Side-chain changes in a nanobody modelled against a CdiI immunity protein

The target was a CdiI immunity protein domain-containing protein from Burkholderiales, possibly a single domain of it. Its site was mostly helical, mixing nonpolar side chains with acidic residues and arginines.

Target sequence: MPTIISKGQQQFPDLAAFIGGWFHQDFDIHGNSLEEVVAAFKAESDAALVAPLVDDIDAFLATGDEGMEERFQDIFRPDIIPTSFRPTTRAFLLAVREALVAGPG

Starting nanobody: QWQLVESGGGLVQAGGSLRLSCTASGFTFILNYAGWYRQTAGNEREWVAFISSSGRTTYADSVKGRFTISRDNAKNTVYLQMNSLKPEDTAVYYCATLEVKNLEIKFYWGQGTPVTVSS

Computed backbone of the complex, before any changes:
Amino acid sequence: MPTIISKGQQQFPDLAAFIGGWFHQDFDIHGNSLEEVVAAFKAESDAALVAPLVDDIDAFLATGDEGMEERFQDIFRPDIIPTSFRPTTRAFLLAVREALVAGPG
Amino acid sequence: QWQLVESGGGLVQAGGSLRLSCTASGFTFILNYAGWYRQTAGNEREWVAFISSSGRTTYADSVKGRFTISRDNAKNTVYLQMNSLKPEDTAVYYCATLEVKNLEIKFYWGQGTPVTVSS
Repeated sequence: MPTIISKGQQQFPDLAAFIGGWFHQDFDIHGNSLEEVVAAFKAESDAALVAPLVDDIDAFLATGDEGMEERFQDIFRPDIIPTSFRPTTRAFLLAVREALVAGPG
Repeated sequence: QWQLVESGGGLVQAGGSLRLSCTASGFTFILNYAGWYRQTAGNEREWVAFISSSGRTTYADSVKGRFTISRDNAKNTVYLQMNSLKPEDTAVYYCATLEVKNLEIKFYWGQGTPVTVSS
């Protein structure tokens, strides 16, 4: 059987896993802030997983601001739209990044 | 002060190869990430390839399979190996690094190196 690998899994594997695993429809995001979701990720994951995720965020941001919302949707096909948390996808990703690199690391 | 200097551009026939280099001075690529961008006349710069501080690589769809980004930290240099070149690859190629701080992104650019791919 062929296995279909999404664009996100090919280009930004750690970001794709993070978005799919922590911002999917079944996760209770209505009771949690963006910062609380990131804190839960950090508490439940090996600390060594943070750096690869930050790398993928930076790589995606480095593709540029023009068309970023459409590009994010095309690549990651998220259940929950980033603009549910911040005014733009860029602002969402920067806030996630800030929360990832903040203490109590 | 600091600067990024690209080299290796030139004129090449379609199907050919070029290797671009970008050497940093006044800082190290250990600071953050390095990327290659390109710009054609009348258009905005487009991202081509990115390499992280840990060596992870990501490519634009238009160049995937043909271009390879790599880094030599001892030489403070980032490379772009461009194979199977097409006329559509004709552009000025820029090396860049980025800094993310205080919820903002800042790009630092080289001067660019022209690449012309003749048909």

All structures and binding effects described here were computed, not measured. Numbering runs sequentially along each chain rather than by an antibody scheme, and residues belong to the binder unless marked as the target's. Each variant was built on and compared with the reference, the best design up to that point.

Y33N+L98I+V100R changed Tyr33 in CDR1, which grazed target Asp58, and Leu98 and Val100 in CDR3, which rested on target Ala62 and Arg97 respectively. With these in place, the nanobody was predicted to bind worse. No reliable pose emerged to explain why.

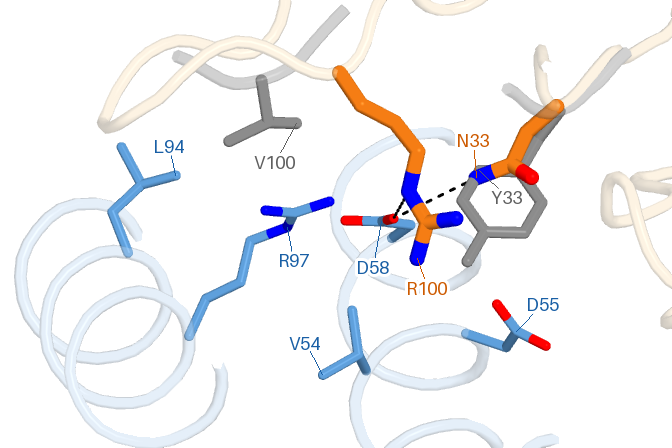
V100R and Y33N near target Asp55, Asp58 and Arg97, with old side chains gray, new ones orange and target residues blue. Each close-up shows one of several predicted models, with close polar atoms joined by dashes; the text follows the consensus of the predictions, so the two can differ.

S52N+L103F+I105E replaced Ser52 in CDR2, hydrogen-bonded to target Asp55, and two CDR3 residues: Leu103, against target Leu94 and Glu98, and Ile105, against target Leu61, Arg90 and Leu94. Predicted affinity was far lower. The binder could not be placed reliably, though a charge beside two leucines may have been costly.

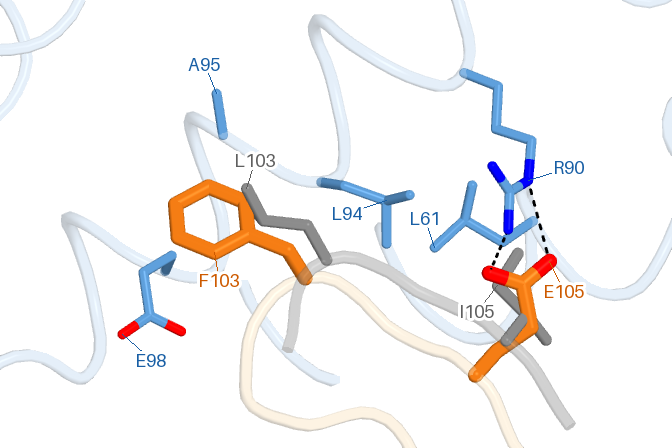
I105E and L103F near target Leu61, Arg90, Leu94 and Glu98.

V100I added one carbon to the valine lying on target Arg97. This binder was predicted to outbind the reference and replaced it. Ile100 reached target Asp58 as well, probably filling the space better, and Arg56 gained a hydrogen bond to the backbone of target Pro52.

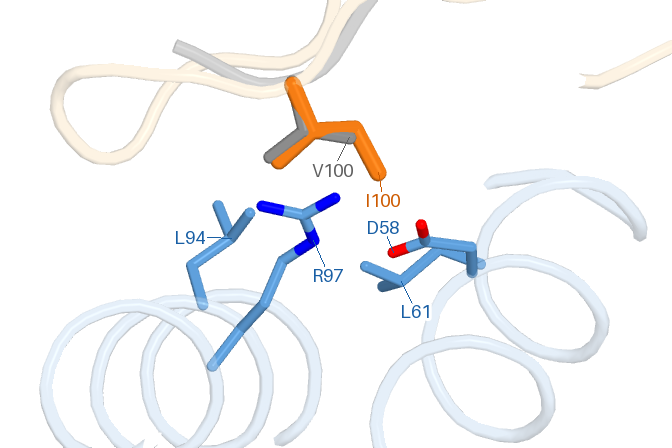
V100I beside target Asp58 and Arg97.

R56K+L103F+F107Y changed that CDR2 arginine, salt-bridged to target Asp14 and Asp56, along with Leu103, on target Leu94 and Glu98, and CDR3's Phe107, on target Ala62. The modelled hold was far stronger, and this became the reference. Lys56 kept the bridge to target Asp56 and hydrogen-bonded to target Gln11's backbone. Phe103 lay on target Ala95 and Glu98, and the backbones of Asn102 and Phe103 both bonded to that glutamate. Tyr107 only skimmed target Leu61, Ala62 and Gly64. The new hydrogen bonds may have helped, but no single change could be credited.

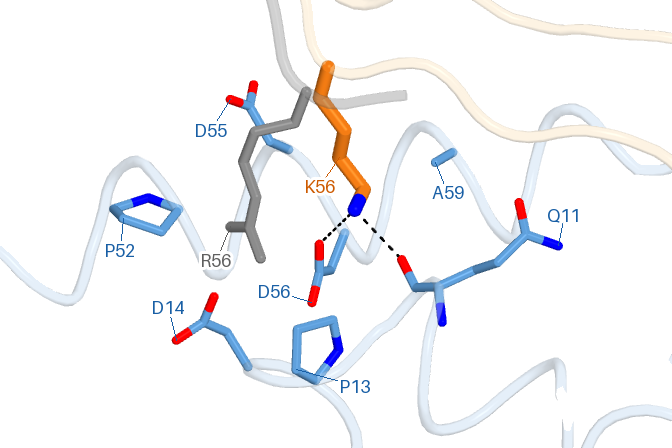
R56K near target Gln11, Asp14 and Asp56.

Y107T shortened that lightly touching tyrosine. With it in place, the nanobody was expected to bind worse. Thr107 made no lasting target contact. So little contact was lost that the ring's role may have been to support CDR3.

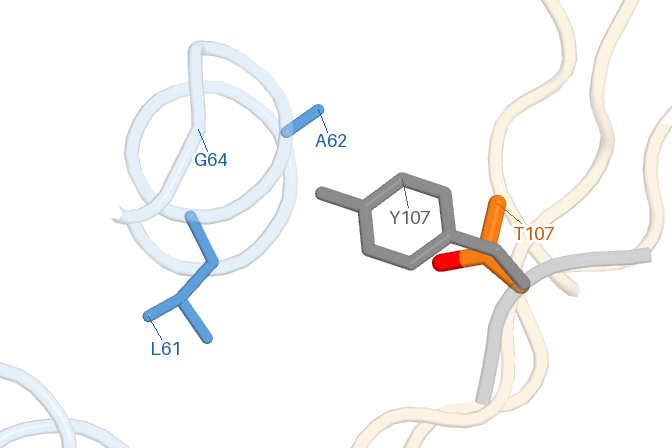
Y107T near target Leu61, Ala62 and Gly64.

S52H+T58Y+I105E altered Ser52, now just brushing target Asp55, framework Thr58, on target Gln11 and Phe12, and Ile105, on target Leu61, Arg90 and Leu94. Computed affinity fell far below the reference's. His52 and Tyr58 both added contacts, and Glu105 formed a salt bridge with target Arg90 but left target Leu94. Tyr33 and Lys56 lost hydrogen bonds. The added contacts apparently could not repay those losses.

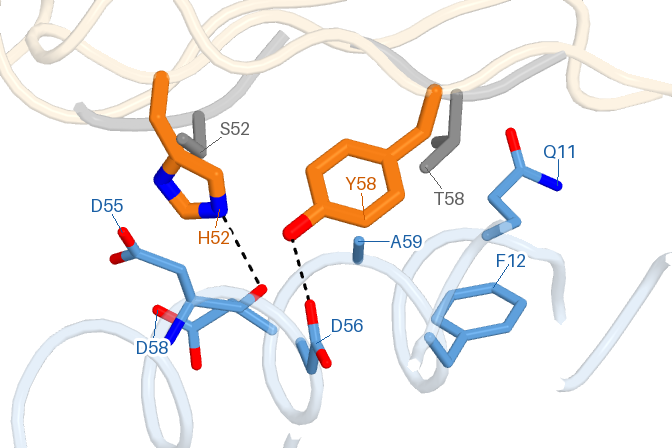
T58Y and S52H near target Gln11, Phe12, Asp55 and Asp56.

L98K put a charge in place of the leucine on target Ala62. The binder was predicted to underperform the reference by a wide margin. It had no dependable pose, perhaps because an alanine offers nothing to compensate a lysine stripped of water.

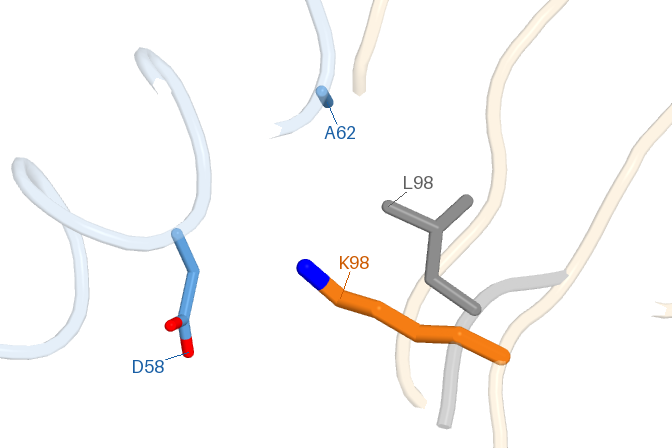
L98K laid onto the reference pose, near target Asp58 and Ala62.

L98I+E104W+I105D changed the same leucine, Glu104, which grazed target Arg90 and Leu94, and Ile105, which covered those two and target Leu61. The modelled hold was far weaker. No trustworthy pose resulted, but aspartate against leucines was one plausible cause.

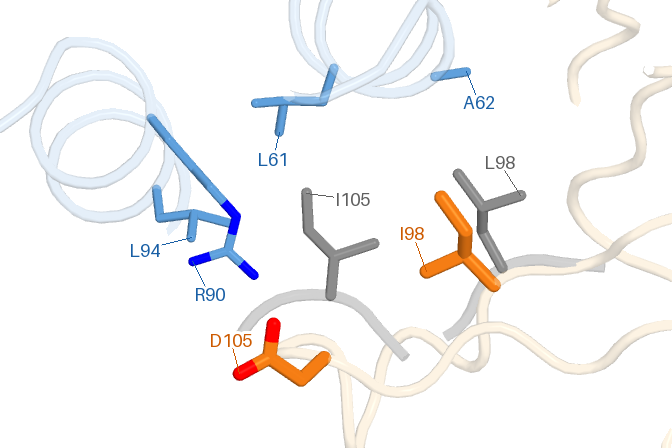
I105D and L98I laid onto the reference pose, near target Leu61, Ala62, Arg90 and Leu94.

S52V replaced the serine brushing target Asp55. With valine there, the nanobody was predicted to bind better, and it became the reference. Val52 settled against that aspartate and Tyr33 gained a hydrogen bond to it, although Phe50 and Lys56 lost some packing. A compact, branched side chain probably fitted the gap more closely.

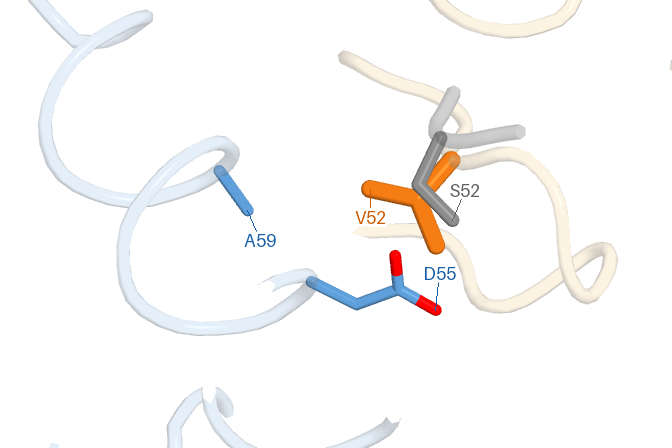
S52V beside target Asp55 and Ala59.

I100Q changed an isoleucine that by now touched target Asp58, Leu61 and Arg97, with a backbone hydrogen bond to the arginine. Predicted affinity was far lower. The pose was uncertain, but a polar amide likely made a poor substitute for hydrocarbon packing.

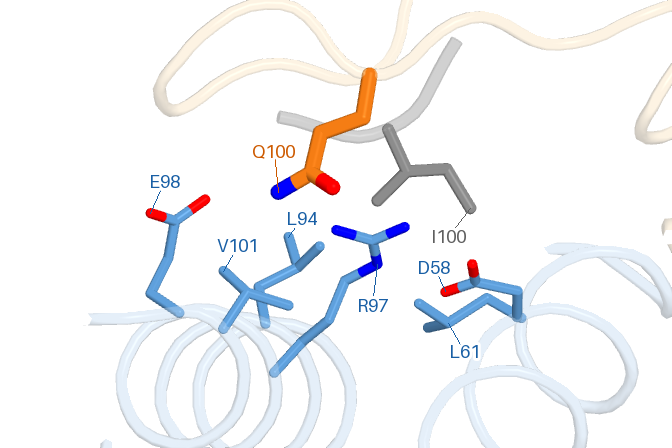
I100Q laid onto the reference pose, near target Asp58, Leu61 and Arg97.

S54G+L98D+F103P replaced Ser54 in CDR2, hydrogen-bonded to target Asp55, Leu98, on target Ala62, and Phe103, on target Ala95 and Glu98. This binder was expected to fall far short of the reference. No convincing pose was found, and each change was suspect: glycine lacks the hydroxyl, aspartate adds charge, and proline cannot donate a backbone hydrogen bond.

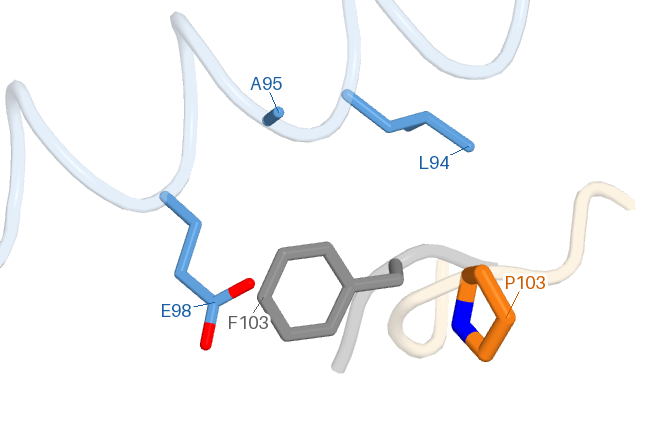
F103P near target Leu94, Ala95 and Glu98.

F50L+F103Y+I105L changed Phe50 in CDR2, on target Ala59 and Ala62, Phe103, on target Ala95 and Glu98, and Ile105, on target Leu61, Arg90 and Leu94. The computed hold was weaker. Leu50 and Tyr103 kept their predecessors' partners, whereas Leu105 retained only target Leu61, suggesting that shape mattered there as well as hydrophobicity.

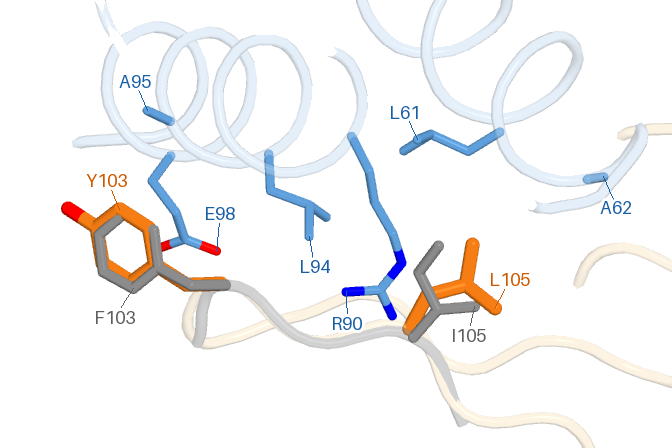
F103Y and I105L near target Leu61, Arg90, Leu94 and Glu98.

Y33L+K56R+F103L replaced Tyr33, hydrogen-bonded to target Asp55 and Asp58, and reverted Lys56, bonded to target Gln11 and Asp56, and Phe103, on target Ala95 and Glu98. With these in place, predicted binding was about the same, and the reference stayed. Leu33 touched target Asp58 without hydrogen bonds, and Leu103 lay on target Leu94 and Glu98, with the loop's backbone bonds to that glutamate gone. Arg56 bridged target Asp14 and Asp56 again, possibly offsetting the losses.

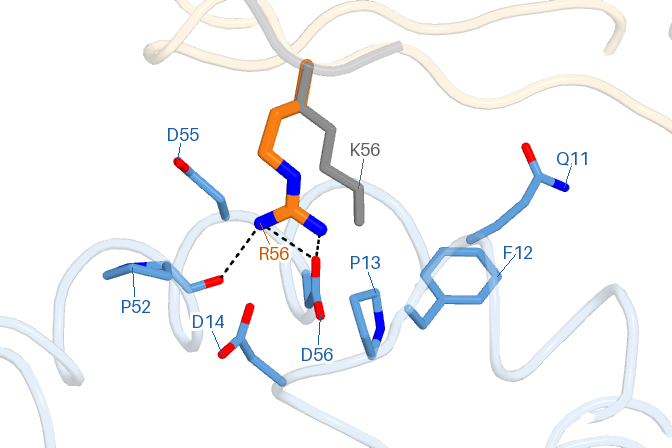
K56R near target Gln11, Asp14 and Asp56.

I30S changed a CDR1 residue with no persistent target contact. Computed affinity was similar, and the change was not kept. Ser30 also stayed clear of the target, which probably explained the indifference.

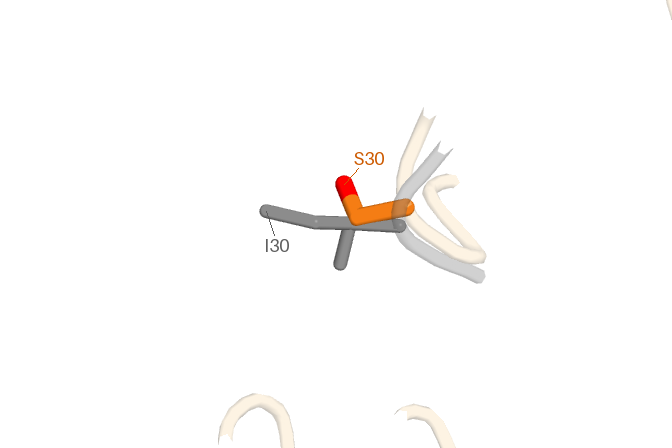
I30S, with no target residue close enough to draw.

L98F enlarged the leucine on target Ala62. The binder was predicted to underperform the reference. Phe98 also reached target Asp58, but Ile100 lost that contact and its hydrogen bond to target Arg97 while picking up target Leu94. Tyr33 lost its bond to target Asp55. The ring seemed to crowd its neighbours.

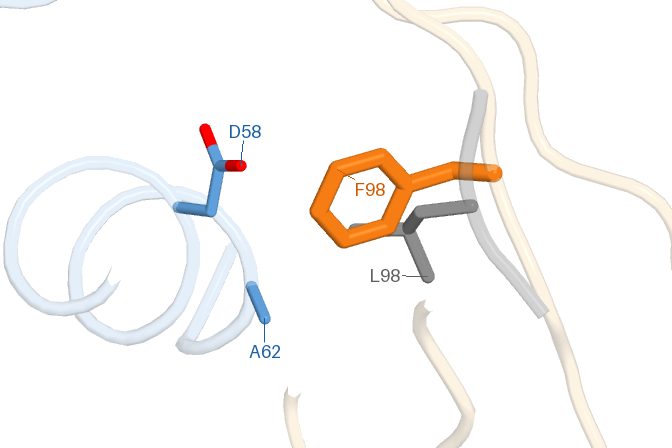
L98F beside target Asp58 and Ala62.

V52A trimmed the valine against target Asp55. The modelled hold was weaker. Ala52 still touched the aspartate, while Phe50 gained contact with target Asp58 and Thr58 lost target Phe12. These shifts explained little, though alanine presumably filled less of the gap.

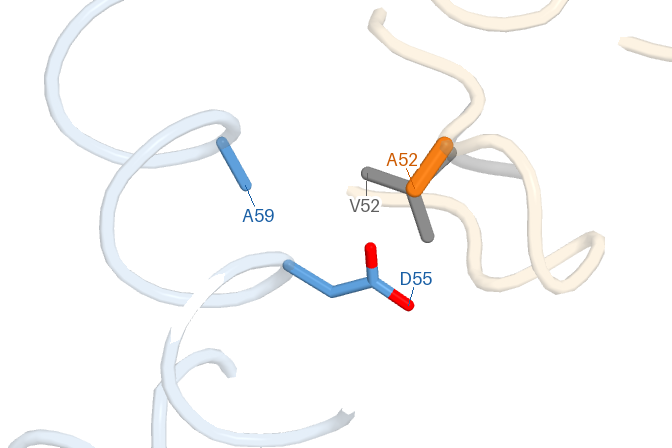
V52A beside target Asp55 and Ala59.

F103Y added a hydroxyl to the ring on target Ala95 and Glu98. With it in place, the nanobody was expected to bind about equally well, and the reference stood. Tyr103 kept the same contacts, so the hydroxyl apparently added little. Elsewhere, Ser54 lost its bond to target Asp55.

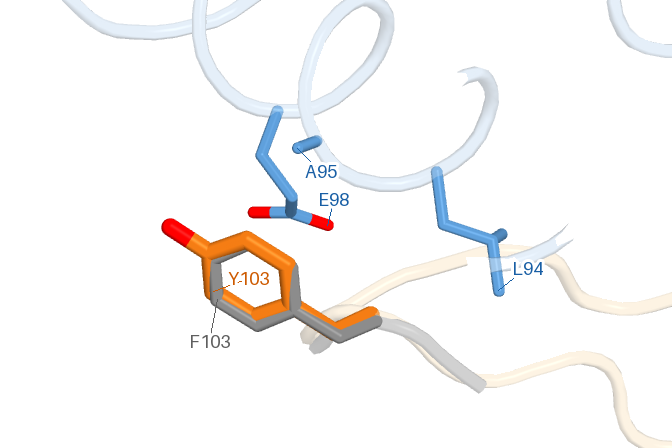
F103Y beside target Ala95 and Glu98.

F103M+E104F+I105W replaced that same phenylalanine, Glu104, which grazed target Leu94, and Ile105, on target Leu61, Arg90 and Leu94. Predicted affinity was far lower. Met103 lay on target Leu94 and Glu98, Phe104 found no stable partner, and Trp105 missed target Arg90. Tyr33, Phe50 and Leu98 also lost contacts, as though the added bulk had wedged the surfaces apart.

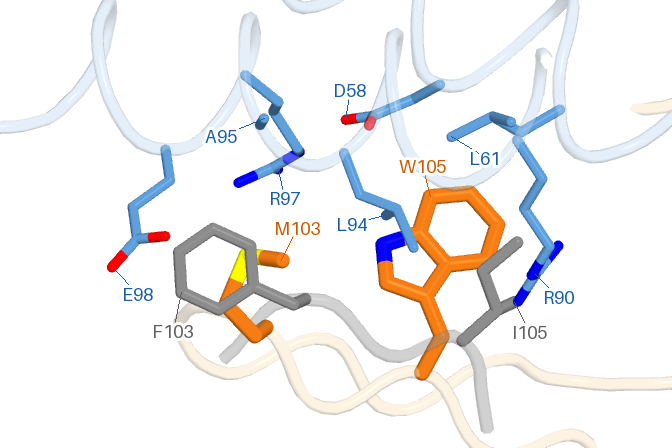
I105W and F103M near target Leu61, Arg90, Leu94 and Glu98.

Y33H+I100R+I105D changed Tyr33, bonded to target Asp55 and Asp58, and the two isoleucines that together covered target Asp58, Leu61, Arg90, Leu94 and Arg97. This binder was predicted to trail the reference. His33 held on to target Asp58, and Arg100 and Asp105 formed salt bridges with target Asp55 and Arg90 respectively. The packing at positions 98, 100 and 105 vanished, however, and the ion pairs probably could not replace it.

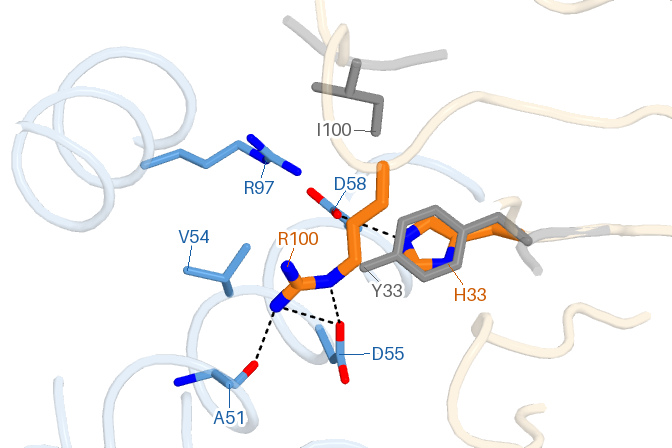
I100R and Y33H near target Asp55, Asp58 and Arg97, with the reference binder laid onto the new pose.

The best design overall carried S52V+R56K+V100I+L103F+F107Y. It was predicted to bind far better than the starting nanobody, and its interface was modelled with confidence.

Final sequence: QWQLVESGGGLVQAGGSLRLSCTASGFTFILNYAGWYRQTAGNEREWVAFIVSSGKTTYADSVKGRFTISRDNAKNTVYLQMNSLKPEDTAVYYCATLEIKNFEIKYYWGQGTPVTVSS

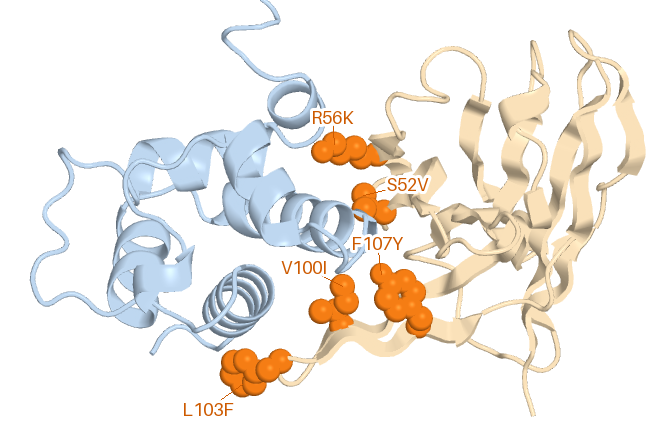
The whole final complex, with the target pale blue, the binder pale orange and side chains that differ from the start as orange spheres.

The predictions favored a closely fitted nonpolar core in CDR3: Leu98 on target Ala62, Ile100 on target Asp58, Leu61 and Arg97, and Ile105 on target Leu61, Arg90 and Leu94. Beside it, position 103 accepted phenylalanine or tyrosine, with backbone hydrogen bonds to target Glu98, and position 107 preferred tyrosine to threonine.

Along the target's acidic stretch they favored valine at 52, accompanied by hydrogen-bond donors at 33 and 54 and a positive residue at 56 facing target Asp56, although those three positions were never changed alone. The things to avoid were charged or polar side chains in the core, even where a salt bridge could form, and large rings at 98 or 105.